User: How does a minibinder grip a site that combines an exposed strand edge, a hydrophobic helix face and scattered charges? The target is a GNAT acetyltransferase domain-containing protein from Clostridium.

Target: MLSHKGTEAINADRLLLRRFELSDAYDMFKNWANDSEVTKFLSWKPHSSIEVTKEILEKWGNEYNNNIYNWAIELKEIGEVIGSICIVKLDEKNYSCEIGYCTSRIYWGKGIMSESLKAVIDYLFLK

Starting binder: DEEYDAFFAKQFEEFLENFTDVDDIRVYRRESGGRAYLIAIFFFGDEAIILANPLGEARVRVAEVPEDDVEERVDELLAEMEADQ

The predicted pose of the binder on its target:
Amino acid sequence: MLSHKGTEAINADRLLLRRFELSDAYDMFKNWANDSEVTKFLSWKPHSSIEVTKEILEKWGNEYNNNIYNWAIELKEIGEVIGSICIVKLDEKNYSCEIGYCTSRIYWGKGIMSESLKAVIDYLFLK
Amino acid sequence: DEEYDAFFAKQFEEFLENFTDVDDIRVYRRESGGRAYLIAIFFFGDEAIILANPLGEARVRVAEVPEDDVEERVDELLAEMEADQ
Repeated sequence: MLSHKGTEAINADRLLLRRFELSDAYDMFKNWANDSEVTKFLSWKPHSSIEVTKEILEKWGNEYNNNIYNWAIELKEIGEVIGSICIVKLDEKNYSCEIGYCTSRIYWGKGIMSESLKAVIDYLFLK
Repeated sequence: DEEYDAFFAKQFEEFLENFTDVDDIRVYRRESGGRAYLIAIFFFGDEAIILANPLGEARVRVAEVPEDDVEERVDELLAEMEADQ
């Protein structure tokens, strides 16, 4: 049974999964939200300006009180937000969910997404 | 498409290394509703976790089920993903 309430911080090996803050706008815009090569695998269009990114982060900041599941992926060694992982759809009755994710292209193939995905699955299903 | 498929398969290999105490793993492709999916199933005890990724998209459907229900649950997950479109 899923028993977690929203976006709690998850400390993984190289990564800190935490709530987004408005101050993350630059990292988000620079590292993936403006990059069409990343967004072509996603359901939304690249952000046309950092102001779009700021608007999204303000919206998410207001939603955390409603137990959304939306993590910034911070790479601890450099203190930079390099991606995101979220629960798009949660079905507690059927023990299932849908997880959406992305990282900066320079971190593809380095185990970042695998570490993030495992951390979220452990949070939801195994702990 | 081919680049993403290779990337996702590599993610499963790395996921194996991070997911300890797994008794068995099955990975295969599935066609349904005109779409291709990569399916990974991780078995532990009498339970399993199913991951279903529609190829070309950065998202995965995840479900925990008893091991005896895995095949039925995969069918249900794919049907749900297609109905959500």

Advisor: It has to match backbone hydrogen bonds and side-chain chemistry at once. Here the binder's fourth strand pairs with target residues Y95 to I99, while its first helix covers neighboring hydrophobic surface. All structures and outcomes here come from computation, not experiment.

User: Each round mutates the binder and is compared with the reference, the best design so far. What about L51R with A63S? L51, in the third strand, packs against target I121, and A63, in the fourth, against target S96.

Advisor: The pair is predicted to destabilize the complex severely. No reliable binding pose emerges. A charge against hydrophobic I121 is a plausible cause, but the two mutations are not separated.

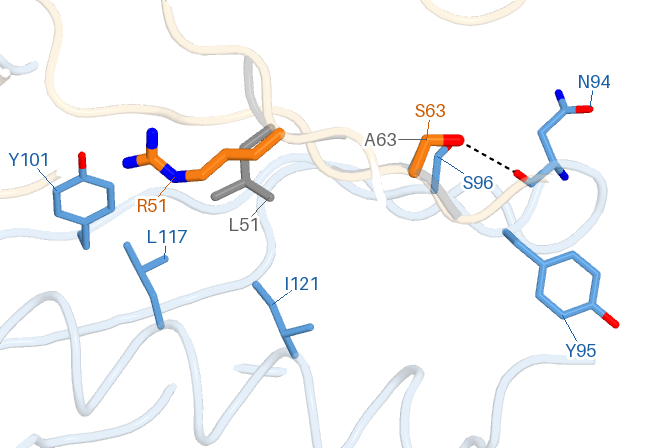
L51R and A63S near target S96 and I121, with old side chains gray, new ones orange and target residues blue. Dashes in these pictures mark polar contacts in a single prediction; a bond that most other predictions lack is treated as absent in the text.

User: And R73N? This second-helix arginine hydrogen-bonds to target S96 and the backbone of target N94.

Advisor: The variant is a poorer predicted binder. Asparagine makes no stable contact, probably because it is too short.

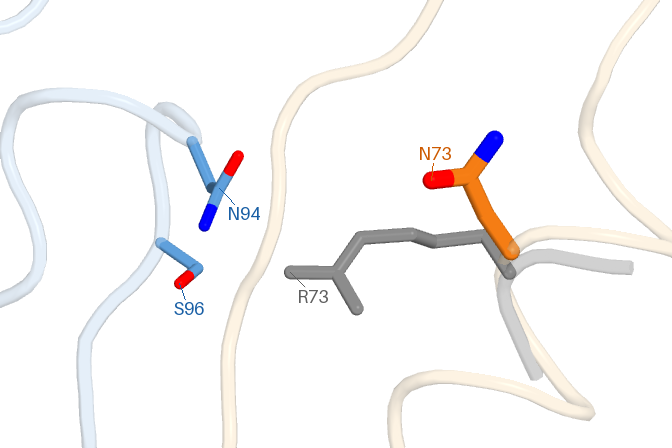
R73N beside target N94 and S96.

User: Suppose R73E replaces that arginine, together with D84H? D84, on the same helix, forms a salt bridge with target K89 but lies near the like charge of target E98.

Advisor: That is computed to be unfavorable. E73 loses both hydrogen bonds, H84 trades the salt bridge for a hydrogen bond, and binder R59 stops packing on target E98. Any of these could contribute.

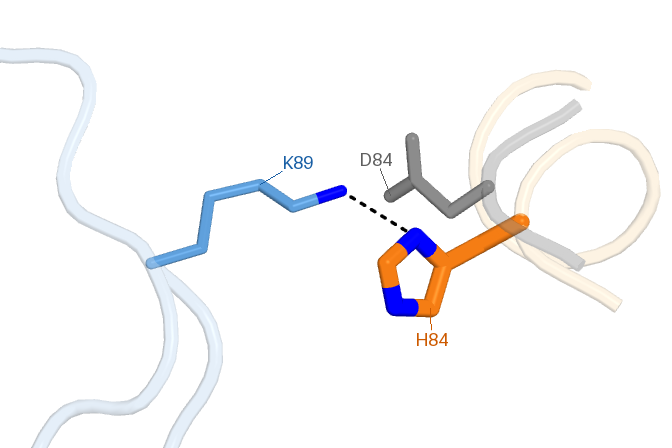
D84H beside target K89.

User: What does R73A alone do to that link with target N94 and S96?

Advisor: It is predicted to be deleterious. Alanine reaches neither residue. Together with R73N, this suggests the position needs a long hydrogen-bond donor.

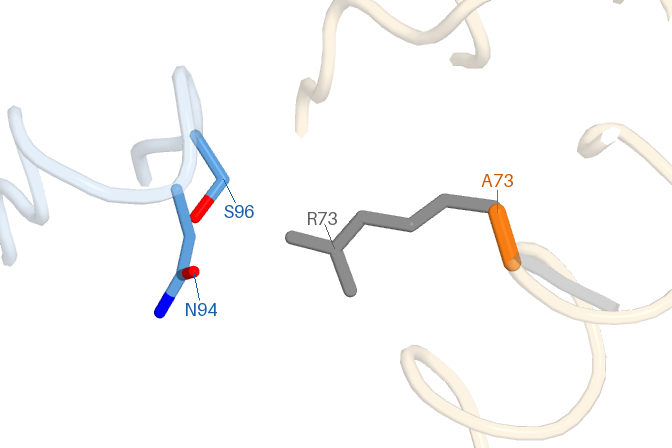
R73A with target N94 and S96.

User: How about E64L? This fourth-strand glutamate pairs with the backbone of target Y95 and rests against target F125.

Advisor: It is predicted to stabilize the complex and becomes the reference. Leucine keeps both contacts, and binder F8 now packs on target Y101. A hydrocarbon side chain likely suits the F125 ring better than a carboxylate does.

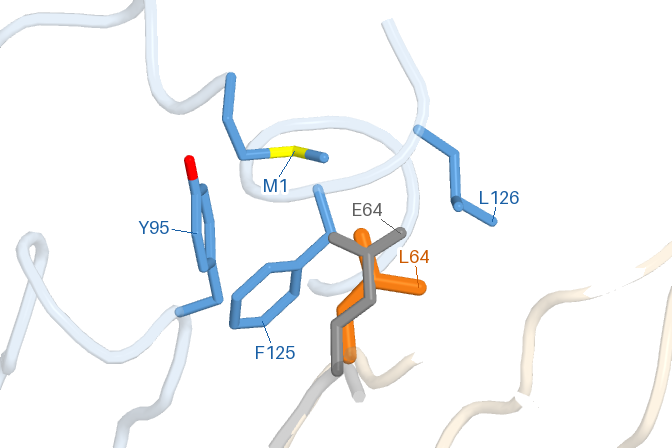
E64L among target M1, Y95, F125 and L126.

User: What of E57D with L77A? Loop residue E57 only grazes target F41, and L77, in the second helix, has no lasting target contact.

Advisor: The design is inferior by the score. Neither position changes its contacts. Elsewhere some packing is gained, but binder F44 leaves target L126 and binder R73 loses its bond to target S96. Removing leucine might loosen the binder's own fold.

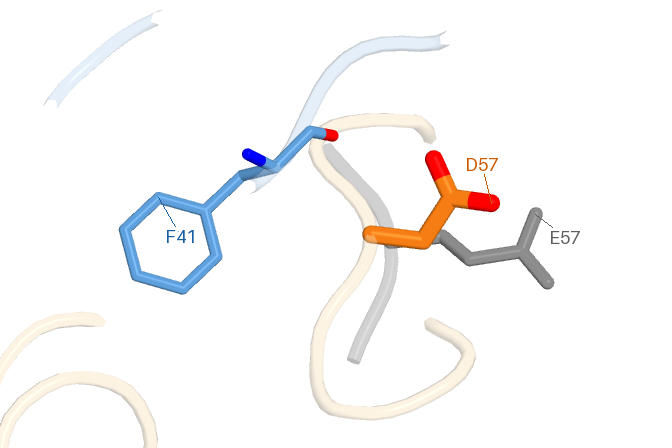
E57D near target F41.

User: Consider A9E, N18S, N53Q and A58N. In the first helix, A9 makes no contact and N18 packs on target K118. Third-strand N53 brushes target Y101. Loop residue A58 packs on Y101 and bonds to the backbones of target F41 and Y101.

Advisor: This is a better predicted binder, so all four carry forward. Q53 hydrogen-bonds to Y101, while N58 adds packing on F41 and another bond to the Y101 backbone. E9 stays clear of the target, and S18 makes only light contact. The added bonds around Y101 may explain the gain, though no mutation is isolated.

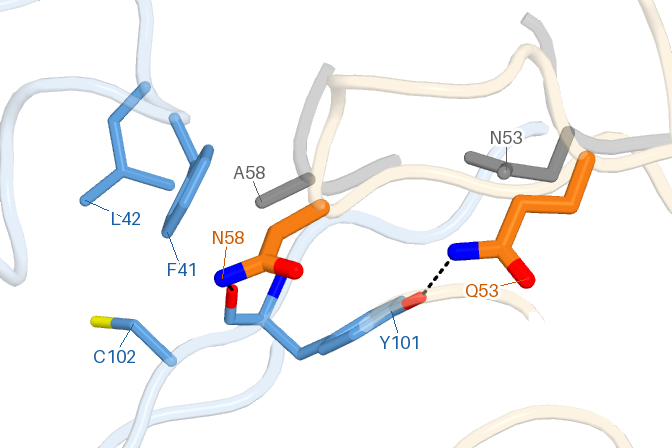
A58N and N53Q with target F41, L42, Y101 and C102.

User: Do K10R and I25A matter? They sit in the first helix and first strand, neither in steady contact with the target.

Advisor: Together they are predicted to be neutral, and the reference stays. Both replacements also remain off the interface.

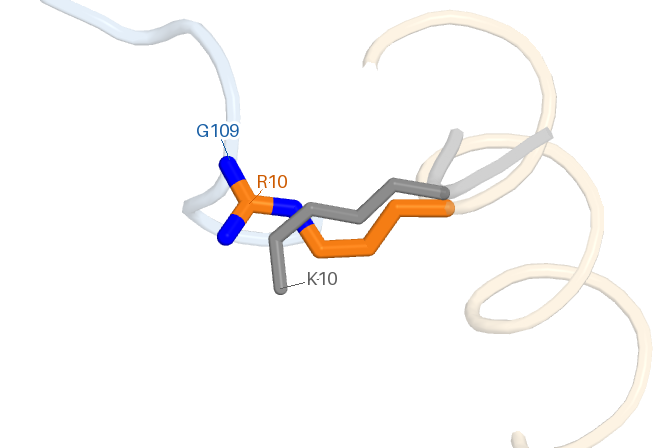
K10R near target G109.

User: And E14F with I49L? First-helix E14 lies against target G109, and third-strand I49 against target L126.

Advisor: The score is essentially unchanged, so neither is kept. F14 spreads across target G109, K110 and G111, while L49 shifts to target I121. Covering more of this loop brings no evident gain in this pairing.

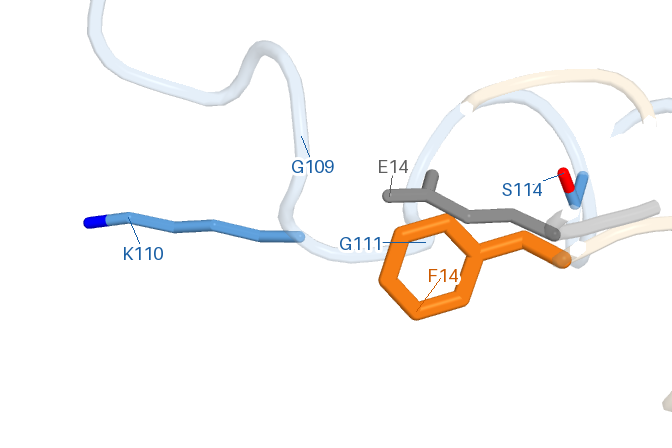
E14F with target G109, K110, G111 and S114.

User: What about E14Q, F15A, E57D and V62G? E14 meets target G109, and E57 skims target F41 and Y101. First-helix F15 packs on target S114, L117, K118 and I121. Fourth-strand V62 pairs with target C97 and packs on target I121 and F125.

Advisor: The set is computed to be strongly unfavorable. A15 retains only S114, and G62 only its backbone pairing. Q14 bonds to the backbone of target G111, and D57 remains peripheral. Lost hydrophobic packing is the likeliest cause, and glycine may also weaken the strand.

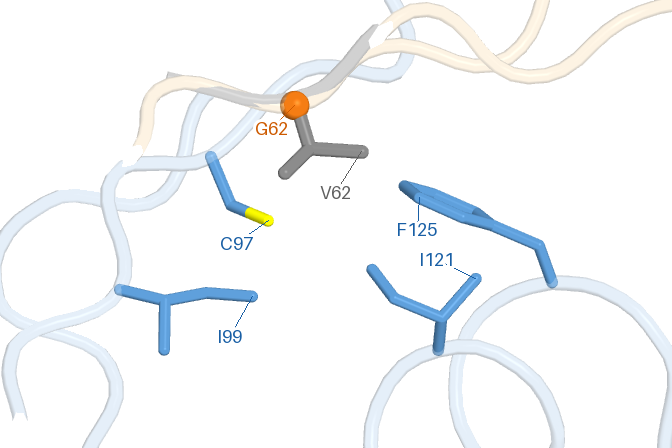
V62G with target C97, I99, I121 and F125.

User: How do E47R and E76Q fare? These third-strand and second-helix glutamates have no stable target contact.

Advisor: Predicted binding is about the same, and the reference stands. Neither new side chain engages the target, which probably explains the indifference to charge.

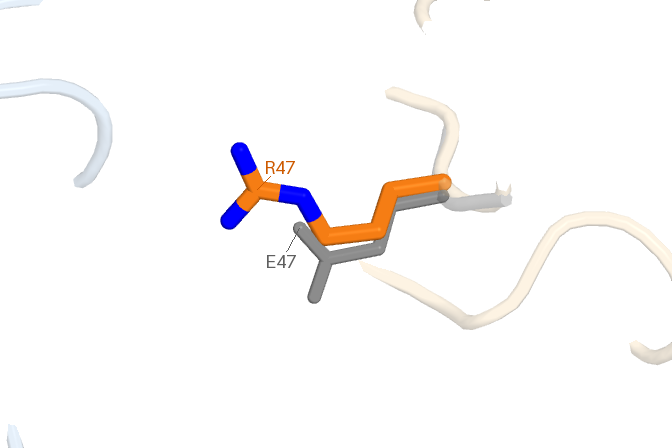
E47R, with no target residue close enough to draw.

User: And N58M with D84E? N58 packs on and hydrogen-bonds with target F41 and Y101, while D84 forms its salt bridge with target K89.

Advisor: The pair is predicted to be beneficial and becomes the reference. M58 keeps the Y101 backbone pairing and nestles among target F41, L42, Y101, C102 and W108. E84 keeps the salt bridge and adds packing on K89. Flexible methionine seems well suited to this hydrophobic pocket, although E84 may share the credit.

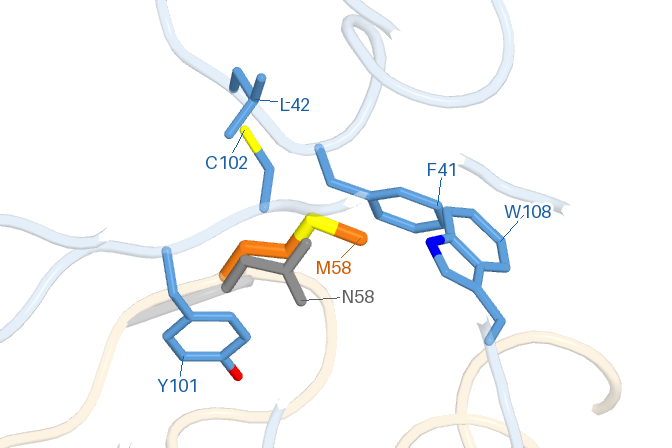
N58M among target F41, L42, Y101, C102 and W108.

User: What if M58N replaces that pocket residue, alongside V60P? Fourth-strand V60 pairs with target I99 and packs on target L117.

Advisor: This is predicted to destabilize the complex. N58 contacts only target Y101. P60 keeps a backbone bond to I99 but packs on I99 and Y101 instead of L117. Both the vacated pocket and the proline could be costly.

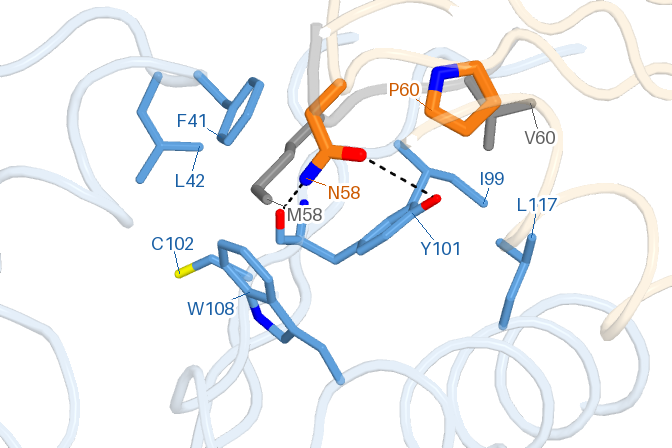
M58N and V60P with target F41, L42, I99, Y101, C102, W108 and L117.

User: Then V60P with E47R, changing the valine on target L117 and a glutamate outside the interface?

Advisor: The result is a poorer predicted binder. R47 makes no contact, P60 again leaves L117, and binder Q11 loses its bond to target Y101. Since E47R was part of a neutral pair earlier, suspicion falls on proline, which lacks the backbone NH that strand pairing normally uses.

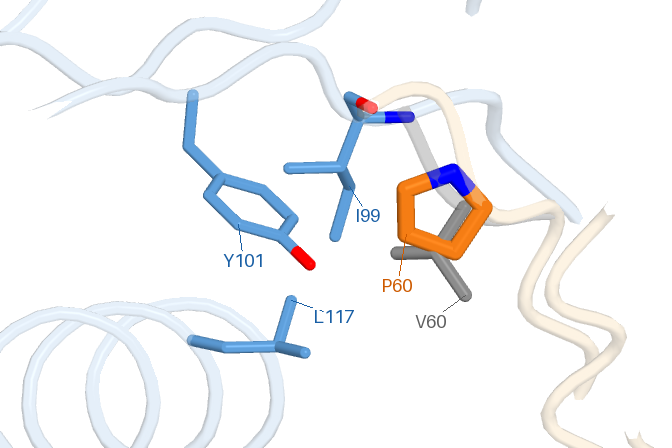
V60P beside target I99, Y101 and L117.

User: What about Q11R and R73H? First-helix Q11 packs on and hydrogen-bonds to target Y101, and R73 bonds to target N94 and S96.

Advisor: They are computed to be unfavorable. R11 moves to target M113, and H73 has no steady partner. The result fits the earlier losses at position 73, leaving the effect of Q11R uncertain.

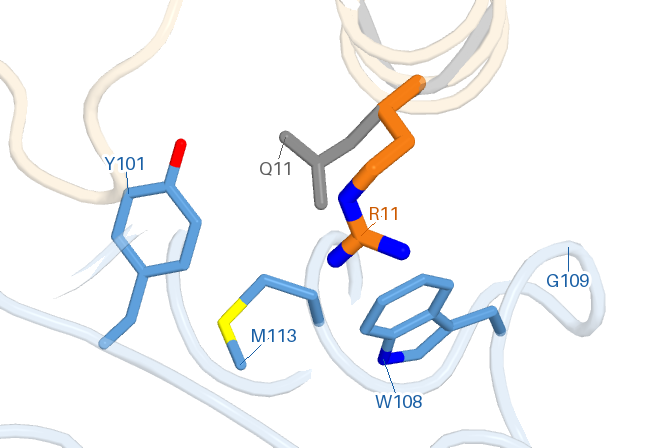
Q11R with target Y101, W108, G109 and M113.

User: Take Y4A, V60P, R61K and L64R. First-helix Y4 packs on target F41. Along the fourth strand, V60 touches target L117, R61 forms a salt bridge with target E98, and L64 rests on target F125.

Advisor: The combination is inferior by the score. P60 leaves L117, and K61 touches E98 without the salt bridge. A4 still meets F41, and R64 still packs on F125, adding a bond to its backbone. Proline is again a suspect, but the effects are entangled.

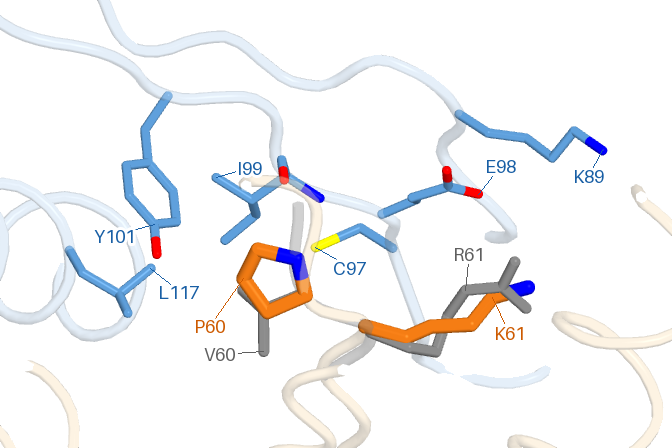
V60P and R61K with target K89, C97, E98, I99, Y101 and L117.

User: And E57R with V60P? E57 lightly touches target F41 and Y101, while V60 packs on target L117.

Advisor: These are predicted to be deleterious. R57 merely brushes target F41 and S43, and P60 shifts as before. Every variant with this proline scores worse, though it never appears alone.

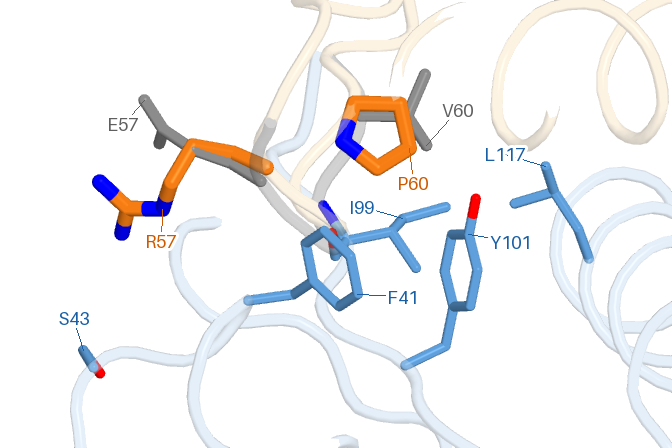
V60P and E57R with target F41, S43, I99, Y101 and L117.

User: How about E14D, G56L, R59K and R61A? E14 contacts target G109 and G111, and loop residue G56 grazes target F41. Fourth-strand R59 and R61 both form salt bridges with target E98.

Advisor: The set is computed to be roughly neutral and is not kept. D14 and A61 make only faint contacts, L56 packs on F41, and K59 keeps a salt bridge while also touching target V88. One bridge to E98 may suffice, or the new packing may offset the losses.

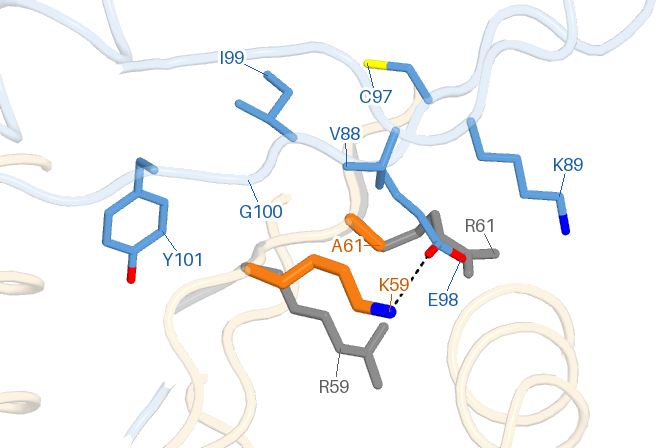
R59K and R61A with target V88, K89, C97, E98, I99, G100 and Y101.

User: Which design comes out best, and what does this target want?

Advisor: The best carries A9E, N18S, N53Q, A58M, E64L and D84E, and is a far better predicted binder than the start.

Its sequence: DEEYDAFFEKQFEEFLESFTDVDDIRVYRRESGGRAYLIAIFFFGDEAIILAQPLGEMRVRVALVPEDDVEERVDELLAEMEAEQ

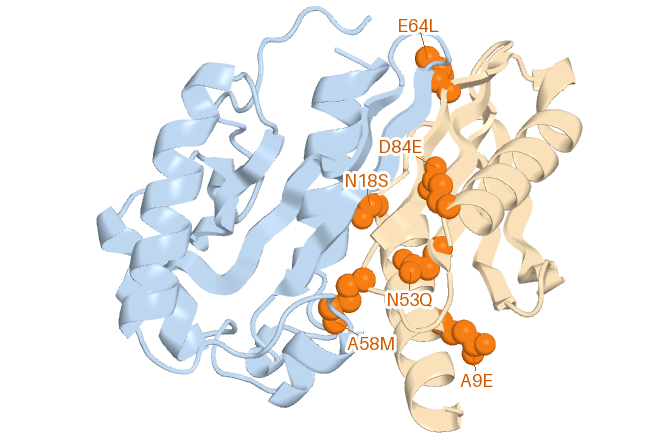
The whole final complex, with the target pale blue, the binder pale orange and side chains that differ from the start as orange spheres.

The predictions favor a binder strand paired along target Y95 to Y101, with hydrophobic side chains at four positions: M58 in the pocket between target F41 and W108, V60 on target L117, V62 on target I121 and F125, and L64 on F125. Binder F15 adds a bulky group against the target helix.

Around this core, they favor binder R73 reaching target N94 and S96, glutamines at binder positions 11 and 53 bonding to target Y101, a positive residue facing target E98 and an acidic one facing target K89. Some of these preferences rest on grouped mutations. The predictions argue against shortening R73 and, with less certainty about individual causes, against proline at 60, a charge at 51, or stripping the side chains from 15 and 62.